User: An arginine on this bacterial DNA-binding helix-turn-helix protein sits where both chains of an antibody Fv meet the target. What surrounds it?

Target: MRKKEDKYDFRAFGLAIKEARLKRGLTREQVGALIEIDPRYLTNIENKGQHPSIQVLYDLVSLLHVSVDEFFLPGVPSA

Starting Fv: VH: EVQLVQSGAEVKKPGESLKISCKGSGYDFNIYTIGWVRQMPGKGLEWMGDIFPGNSYTYYSEKFKVQVTISADKSISTAYLQWSSLKASDTAMYYCARINADYGNSIDYWGQGTLVTVSS VL: DIVMTQTPLSLSVTPGQPASISCRSSQSLLLLDGTSALHWYLQKPGQSPQLLIYEASKRFEGVPDRFSGSGSGTDFTLKISRVEAEDVGVYYCMQAYDDPFTFGQGTKVEIK

Modelled complex:
Amino acid sequence: MRKKEDKYDFRAFGLAIKEARLKRGLTREQVGALIEIDPRYLTNIENKGQHPSIQVLYDLVSLLHVSVDEFFLPGVPSA
Amino acid sequence: EVQLVQSGAEVKKPGESLKISCKGSGYDFNIYTIGWVRQMPGKGLEWMGDIFPGNSYTYYSEKFKVQVTISADKSISTAYLQWSSLKASDTAMYYCARINADYGNSIDYWGQGTLVTVSS
Amino acid sequence: DIVMTQTPLSLSVTPGQPASISCRSSQSLLLLDGTSALHWYLQKPGQSPQLLIYEASKRFEGVPDRFSGSGSGTDFTLKISRVEAEDVGVYYCMQAYDDPFTFGQGTKVEIK
């Protein structure tokens, strides 16, 4: 069982999702409609570093074209 | 124009069932969470729970979890608050509330309220 | 549940004078973008509540600029720079940080 201080910090991911969403001119309600989640959950991901489910992670990065490398492979430049 | 229109006032006796409604118009009802807020006579505001009509996911505050049922019918843009057996302590004003996730989960629009009076 | 505490609970104001309402949360409402999940509503007599300020300091559309919000984390203030007769009612703060959303007790504002 992983200690609290060893768990991945999703705060940077959440801010990147927010940035990518805003760049596309989308509201959280519009993104929620597109990937079929409660937009309140997206608010928590973006603003509180809420841990997304694997499915939601996939849907968000696919929809918003966010590279996951910079969050899970630190120091590896994205192409 | 965004509007939330609630069903009319109700006068009931203890033990009776009740279902009140909140119809949304002027926006895409299915993509905004609708909450229910209780205001007992002369008291403040209490969050009861909410529903996301898009997938029917519901949340109930612990105080109300077994007291009420929250539901929605997407085809008619309507959310419901329902009691199977009313108590005198259920006498209150009930508001529906639209949650705007883009505005930090604030309530940007409220229904006009439904007064429920439960008395012998 | 996050407890929201408003002070004062009642406020009598001479027309044209400022008013200030405090709201304190039992835990931080601070979000990653530096805003706070704290919202202000006004319930005028006989009416449903209406949104005034969201995310501590942002005015909702159509809200006069005499209303302003400030604060971060646990301590928040709503200010009315010049109180008008139409501002009478009960003011509530609400946190939307954690479920369930919770409200302060309300601050009744009256004209004296």

Reply: That is target Arg40, which forms salt bridges with heavy-chain Asp50 and light-chain Asp99, numbering each chain sequentially. All structures and outcomes here are computed predictions, not experimental measurements.

User: The first candidate is heavy-chain N105F, in CDR-H3, where Asn105 rests against target Arg40 and Thr43. How does it fare?

Reply: It scores far below the starting design, which remains the baseline. No reliable bound arrangement emerges, so contacts cannot explain the drop.

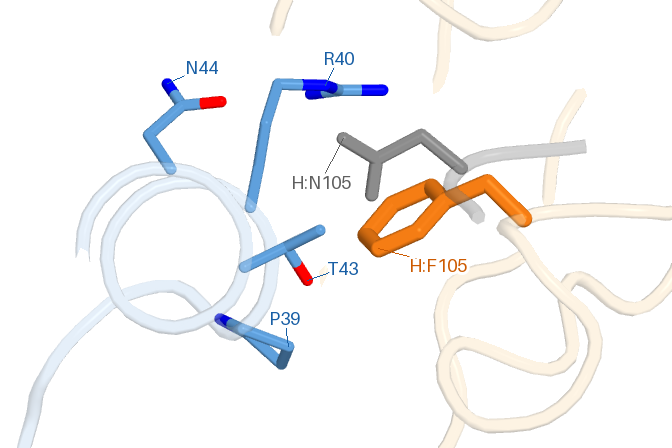
Heavy-chain N105F by target Pro39, Arg40, Thr43 and Asn44, with the old side chain gray, the new orange and the target blue. In every panel, a dashed line is a polar contact in that particular model; the text counts only contacts that most of the models share.

User: What about heavy-chain D102P? This CDR-H3 aspartate pairs with target Arg21, touches Thr27 and hydrogen-bonds to the Arg28 backbone, though it lies near acidic Glu29.

Reply: Proline is computed to be highly unfavorable, leaving the complex uncertain. Losing the charge or constraining the loop could be responsible.

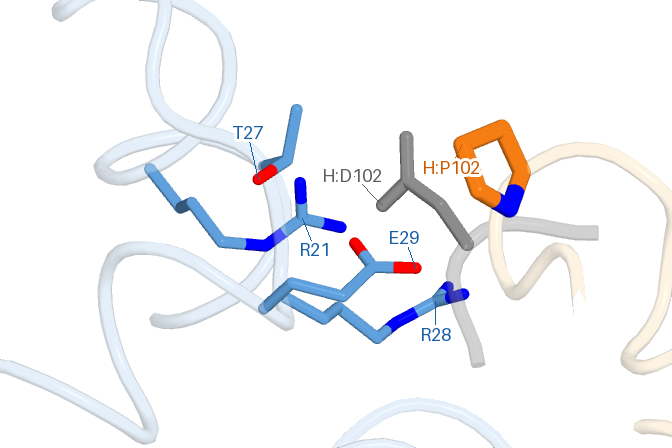
Heavy-chain D102P by target Arg21, Thr27, Arg28 and Glu29.

User: And light-chain Y97R? Tyr97, in CDR-L3, lies against target Lys48 and makes a backbone hydrogen bond to it.

Reply: It scores about level, so the baseline stands. Arginine keeps both contacts despite bringing positive charges together, perhaps because a backbone bond needs no particular side chain.

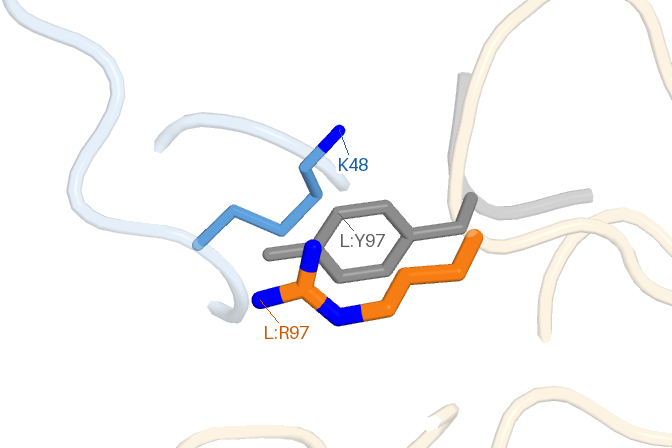
Light-chain Y97R beside target Lys48.

User: Suppose heavy-chain N105F, beside target Arg40 and Thr43, returns with heavy-chain G54H. Gly54, in CDR-H2, has no consistent target contact.

Reply: The pair is computed to be roughly neutral and is not kept. His54 hydrogen-bonds to target Glu36, and Phe105 meets Pro39, Arg40 and Thr43, while heavy-chain Thr33 loses hold of target Asp38 and Arg40. Phenylalanine can therefore fit, and histidine may offset its cost.

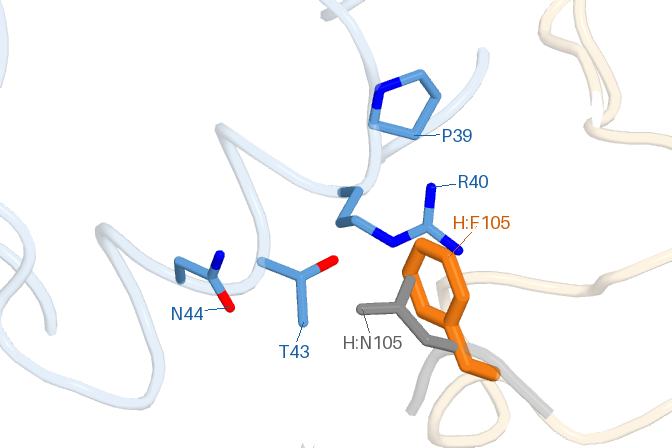
Heavy-chain N105F amid target Pro39, Arg40, Thr43 and Asn44.

User: What if heavy-chain G54H, at that unengaged glycine, accompanies light-chain Y97W, at the tyrosine against target Lys48?

Reply: Together they are predicted to strengthen binding and become the baseline. His54 leans on target Glu36, and Trp97 preserves the Lys48 contacts. Heavy-chain Asn55 and Asn105 gain hydrogen bonds, although light-chain Asp98 loses its salt bridge to target Lys48. Neither substitution can be credited alone.

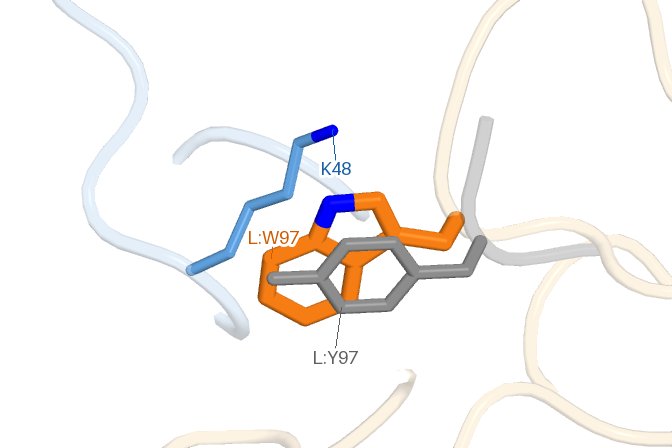
Light-chain Y97W beside target Lys48.

User: How about heavy-chain Y32W with I99V? Tyr32 in CDR-H1 touches target Glu29, and Ile99 in CDR-H3 touches Arg40.

Reply: Predicted binding hardly changes, and the pair is set aside. Trp32 still meets Glu29, while the shorter valine only grazes Glu29 and Arg40.

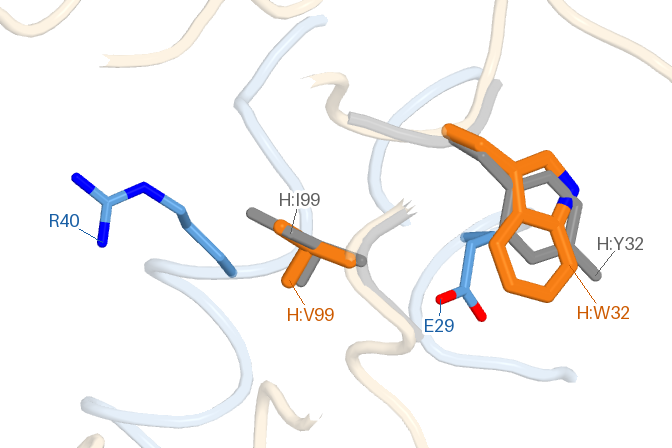
Heavy-chain I99V and Y32W with target Glu29 and Arg40.

User: Heavy-chain Asn55, in CDR-H2, hydrogen-bonds to the target's Glu36 backbone. What does N55Q do?

Reply: It scores below the baseline. Glutamine touches Glu36 without that bond, and heavy-chain His54 loses its contact there. The longer side chain probably misplaces the amide.

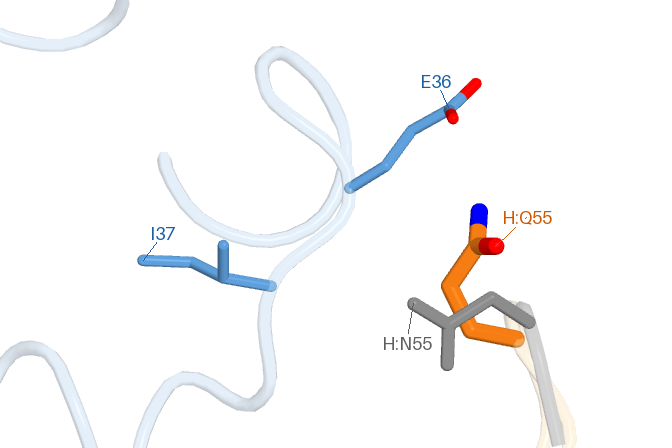
Heavy-chain N55Q near target Glu36 and Ile37.

User: And heavy-chain Y32W alone, replacing the tyrosine against target Glu29?

Reply: This is computed to be favorable and joins the baseline. The broader ring may cover Glu29 better, and heavy-chain Asp102 now rests against target Arg28. By comparison, I99V appears to cancel this benefit in the paired candidate.

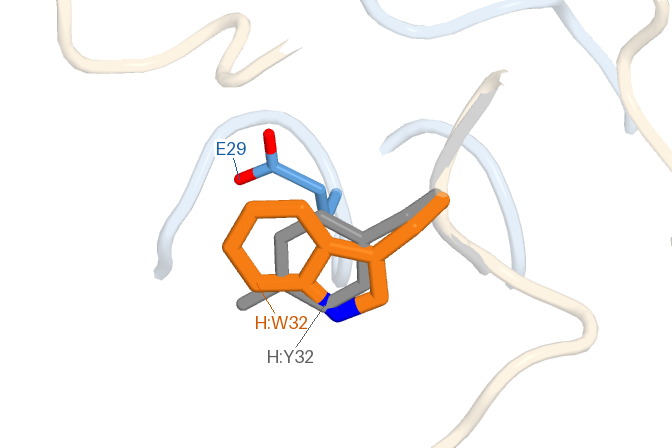
Heavy-chain Y32W beside target Glu29.

User: Consider heavy-chain A101Q. This CDR-H3 alanine makes backbone hydrogen bonds to target Arg28, Glu29 and Thr43, and nestles against Arg28 and Pro39.

Reply: It is predicted to weaken binding greatly. Glutamine bonds to Thr43 through its side chain instead of its backbone, and heavy-chain Thr33 loses its hydrogen bond to target Asp38. Extra bulk likely shifts a closely fitted loop.

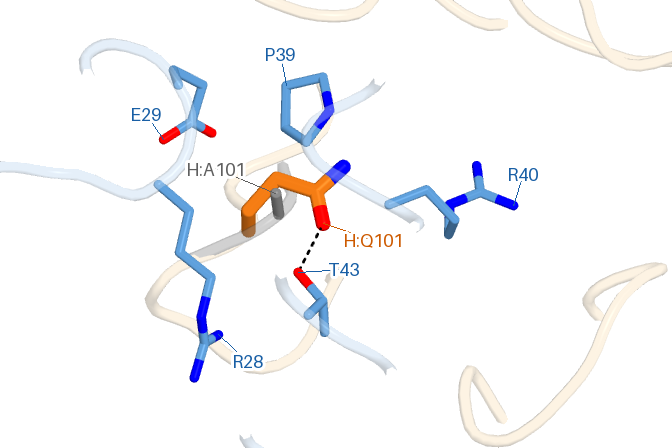
Heavy-chain A101Q among target Arg28, Glu29, Pro39, Arg40 and Thr43.

User: What of heavy-chain D50W? Asp50, in CDR-H2, pairs with target Arg40 but sits near acidic Asp38.

Reply: That candidate scores far below the baseline. Tryptophan touches both residues without a salt bridge, and heavy-chain Ile99 loses contact with Arg40. The charge pairing seems to outweigh any repulsion from Asp38.

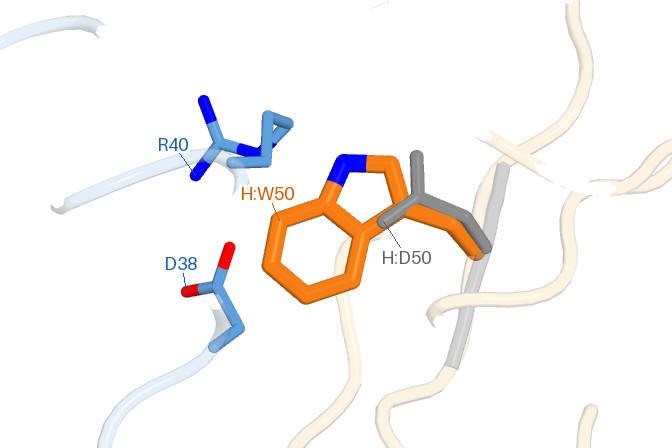
Heavy-chain D50W with target Asp38 and Arg40.

User: Light-chain Asp99 forms its salt bridge to target Arg40 from CDR-L3. How does D99W fare?

Reply: It is computed to be strongly unfavorable. With no dependable model of the complex, the lost charge is only a plausible cause.

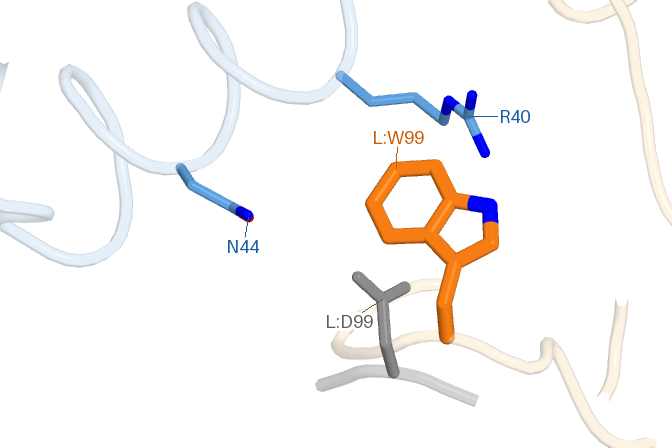
Light-chain D99W near target Arg40 and Asn44.

User: And light-chain L31N, where the CDR-L1 leucine touches target Asn47?

Reply: It scores above the baseline and is carried forward. Asparagine keeps that contact, and light-chain Asp98 regains its salt bridge to target Lys48, though some heavy-chain packing is lost. A smaller, polar residue may suit this polar patch.

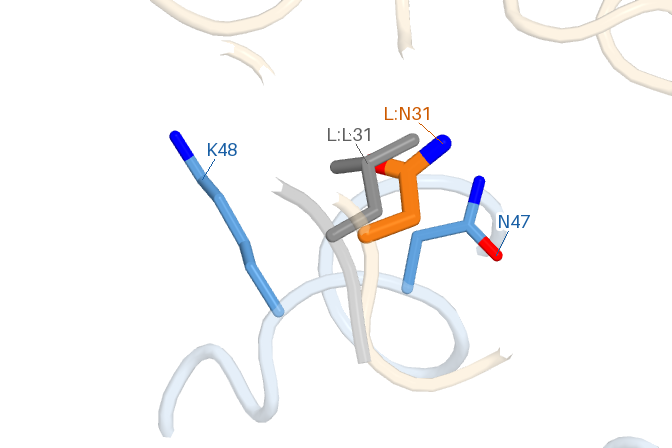
Light-chain L31N beside target Asn47 and Lys48.

User: What happens with heavy-chain N55D, at the asparagine bonded to the target's Glu36 backbone?

Reply: The substitution is predicted to weaken binding sharply. Aspartate makes no lasting target contact, probably because it cannot donate that hydrogen bond and is repelled by Glu36.

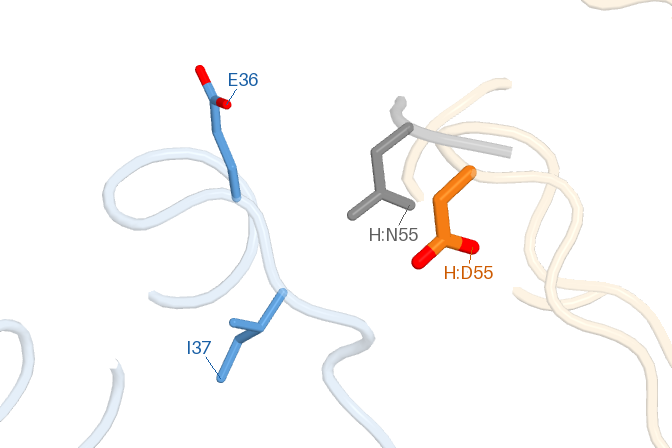
Heavy-chain N55D near target Glu36 and Ile37.

User: Take heavy-chain W32Y with N105D. Trp32 touches target Glu29, while Asn105 lies against Arg40 and Thr43, hydrogen-bonding to both.

Reply: The pair scores far below the baseline. Tyr32 still meets Glu29, but Asp105 only brushes Arg40 and Thr43. Reverting the tryptophan and losing the amide's bonds may both contribute.

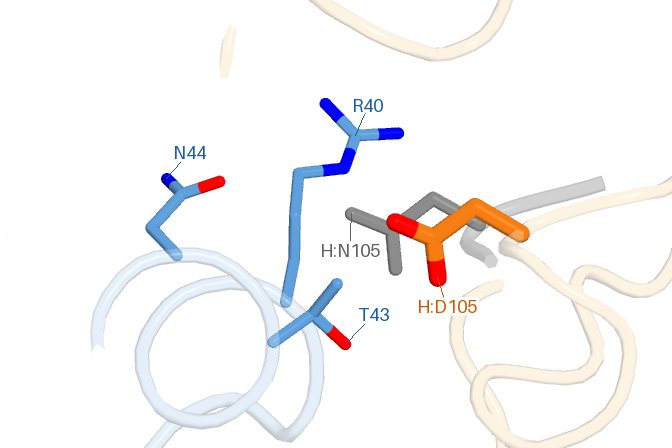
Heavy-chain N105D by target Arg40, Thr43 and Asn44.

User: Heavy-chain Asn100, in CDR-H3, scarcely reaches target Glu29. What about N100K?

Reply: It is computed to be about neutral and is not adopted. Despite its complementary charge, lysine also makes only glancing contact with Glu29.

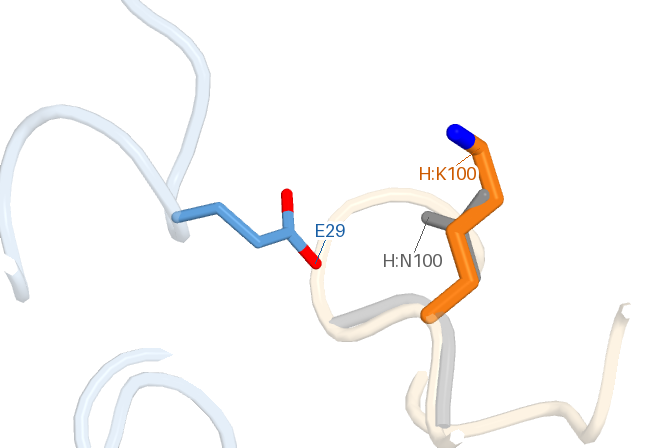
Heavy-chain N100K near target Glu29.

User: Which design is best overall?

Reply: The one carrying heavy-chain Y32W and G54H with light-chain L31N and Y97W. It scores far above the start, and its interface is predicted with confidence.

Final Fv: VH: EVQLVQSGAEVKKPGESLKISCKGSGYDFNIWTIGWVRQMPGKGLEWMGDIFPHNSYTYYSEKFKVQVTISADKSISTAYLQWSSLKASDTAMYYCARINADYGNSIDYWGQGTLVTVSS VL: DIVMTQTPLSLSVTPGQPASISCRSSQSLLNLDGTSALHWYLQKPGQSPQLLIYEASKRFEGVPDRFSGSGSGTDFTLKISRVEAEDVGVYYCMQAWDDPFTFGQGTKVEIK

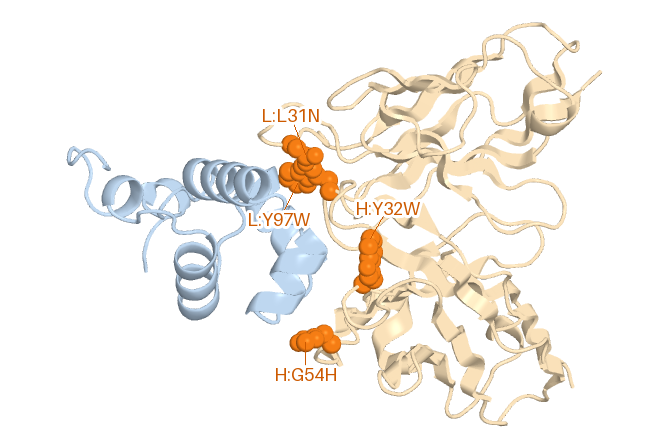
The final complex, with the target pale blue, the binder pale orange and side chains changed from the start as orange spheres.

User: What does this target want from a binder?

Reply: The predictions favor aspartates facing its arginines: heavy-chain Asp50 and light-chain Asp99 at target Arg40, and heavy-chain Asp102 at Arg21. In the heavy chain, they also favor a small Ala101, Ile99 against target Arg40, and hydrogen-bonding asparagines at 55 and 105.

Around that core, they prefer heavy-chain Trp32 against target Glu29, polar light-chain Asn31 by target Asn47, and heavy-chain His54 together with light-chain Trp97. They argue against trading those aspartates for tryptophan or proline, crowding heavy-chain position 101, or making heavy-chain Asn55 longer or acidic.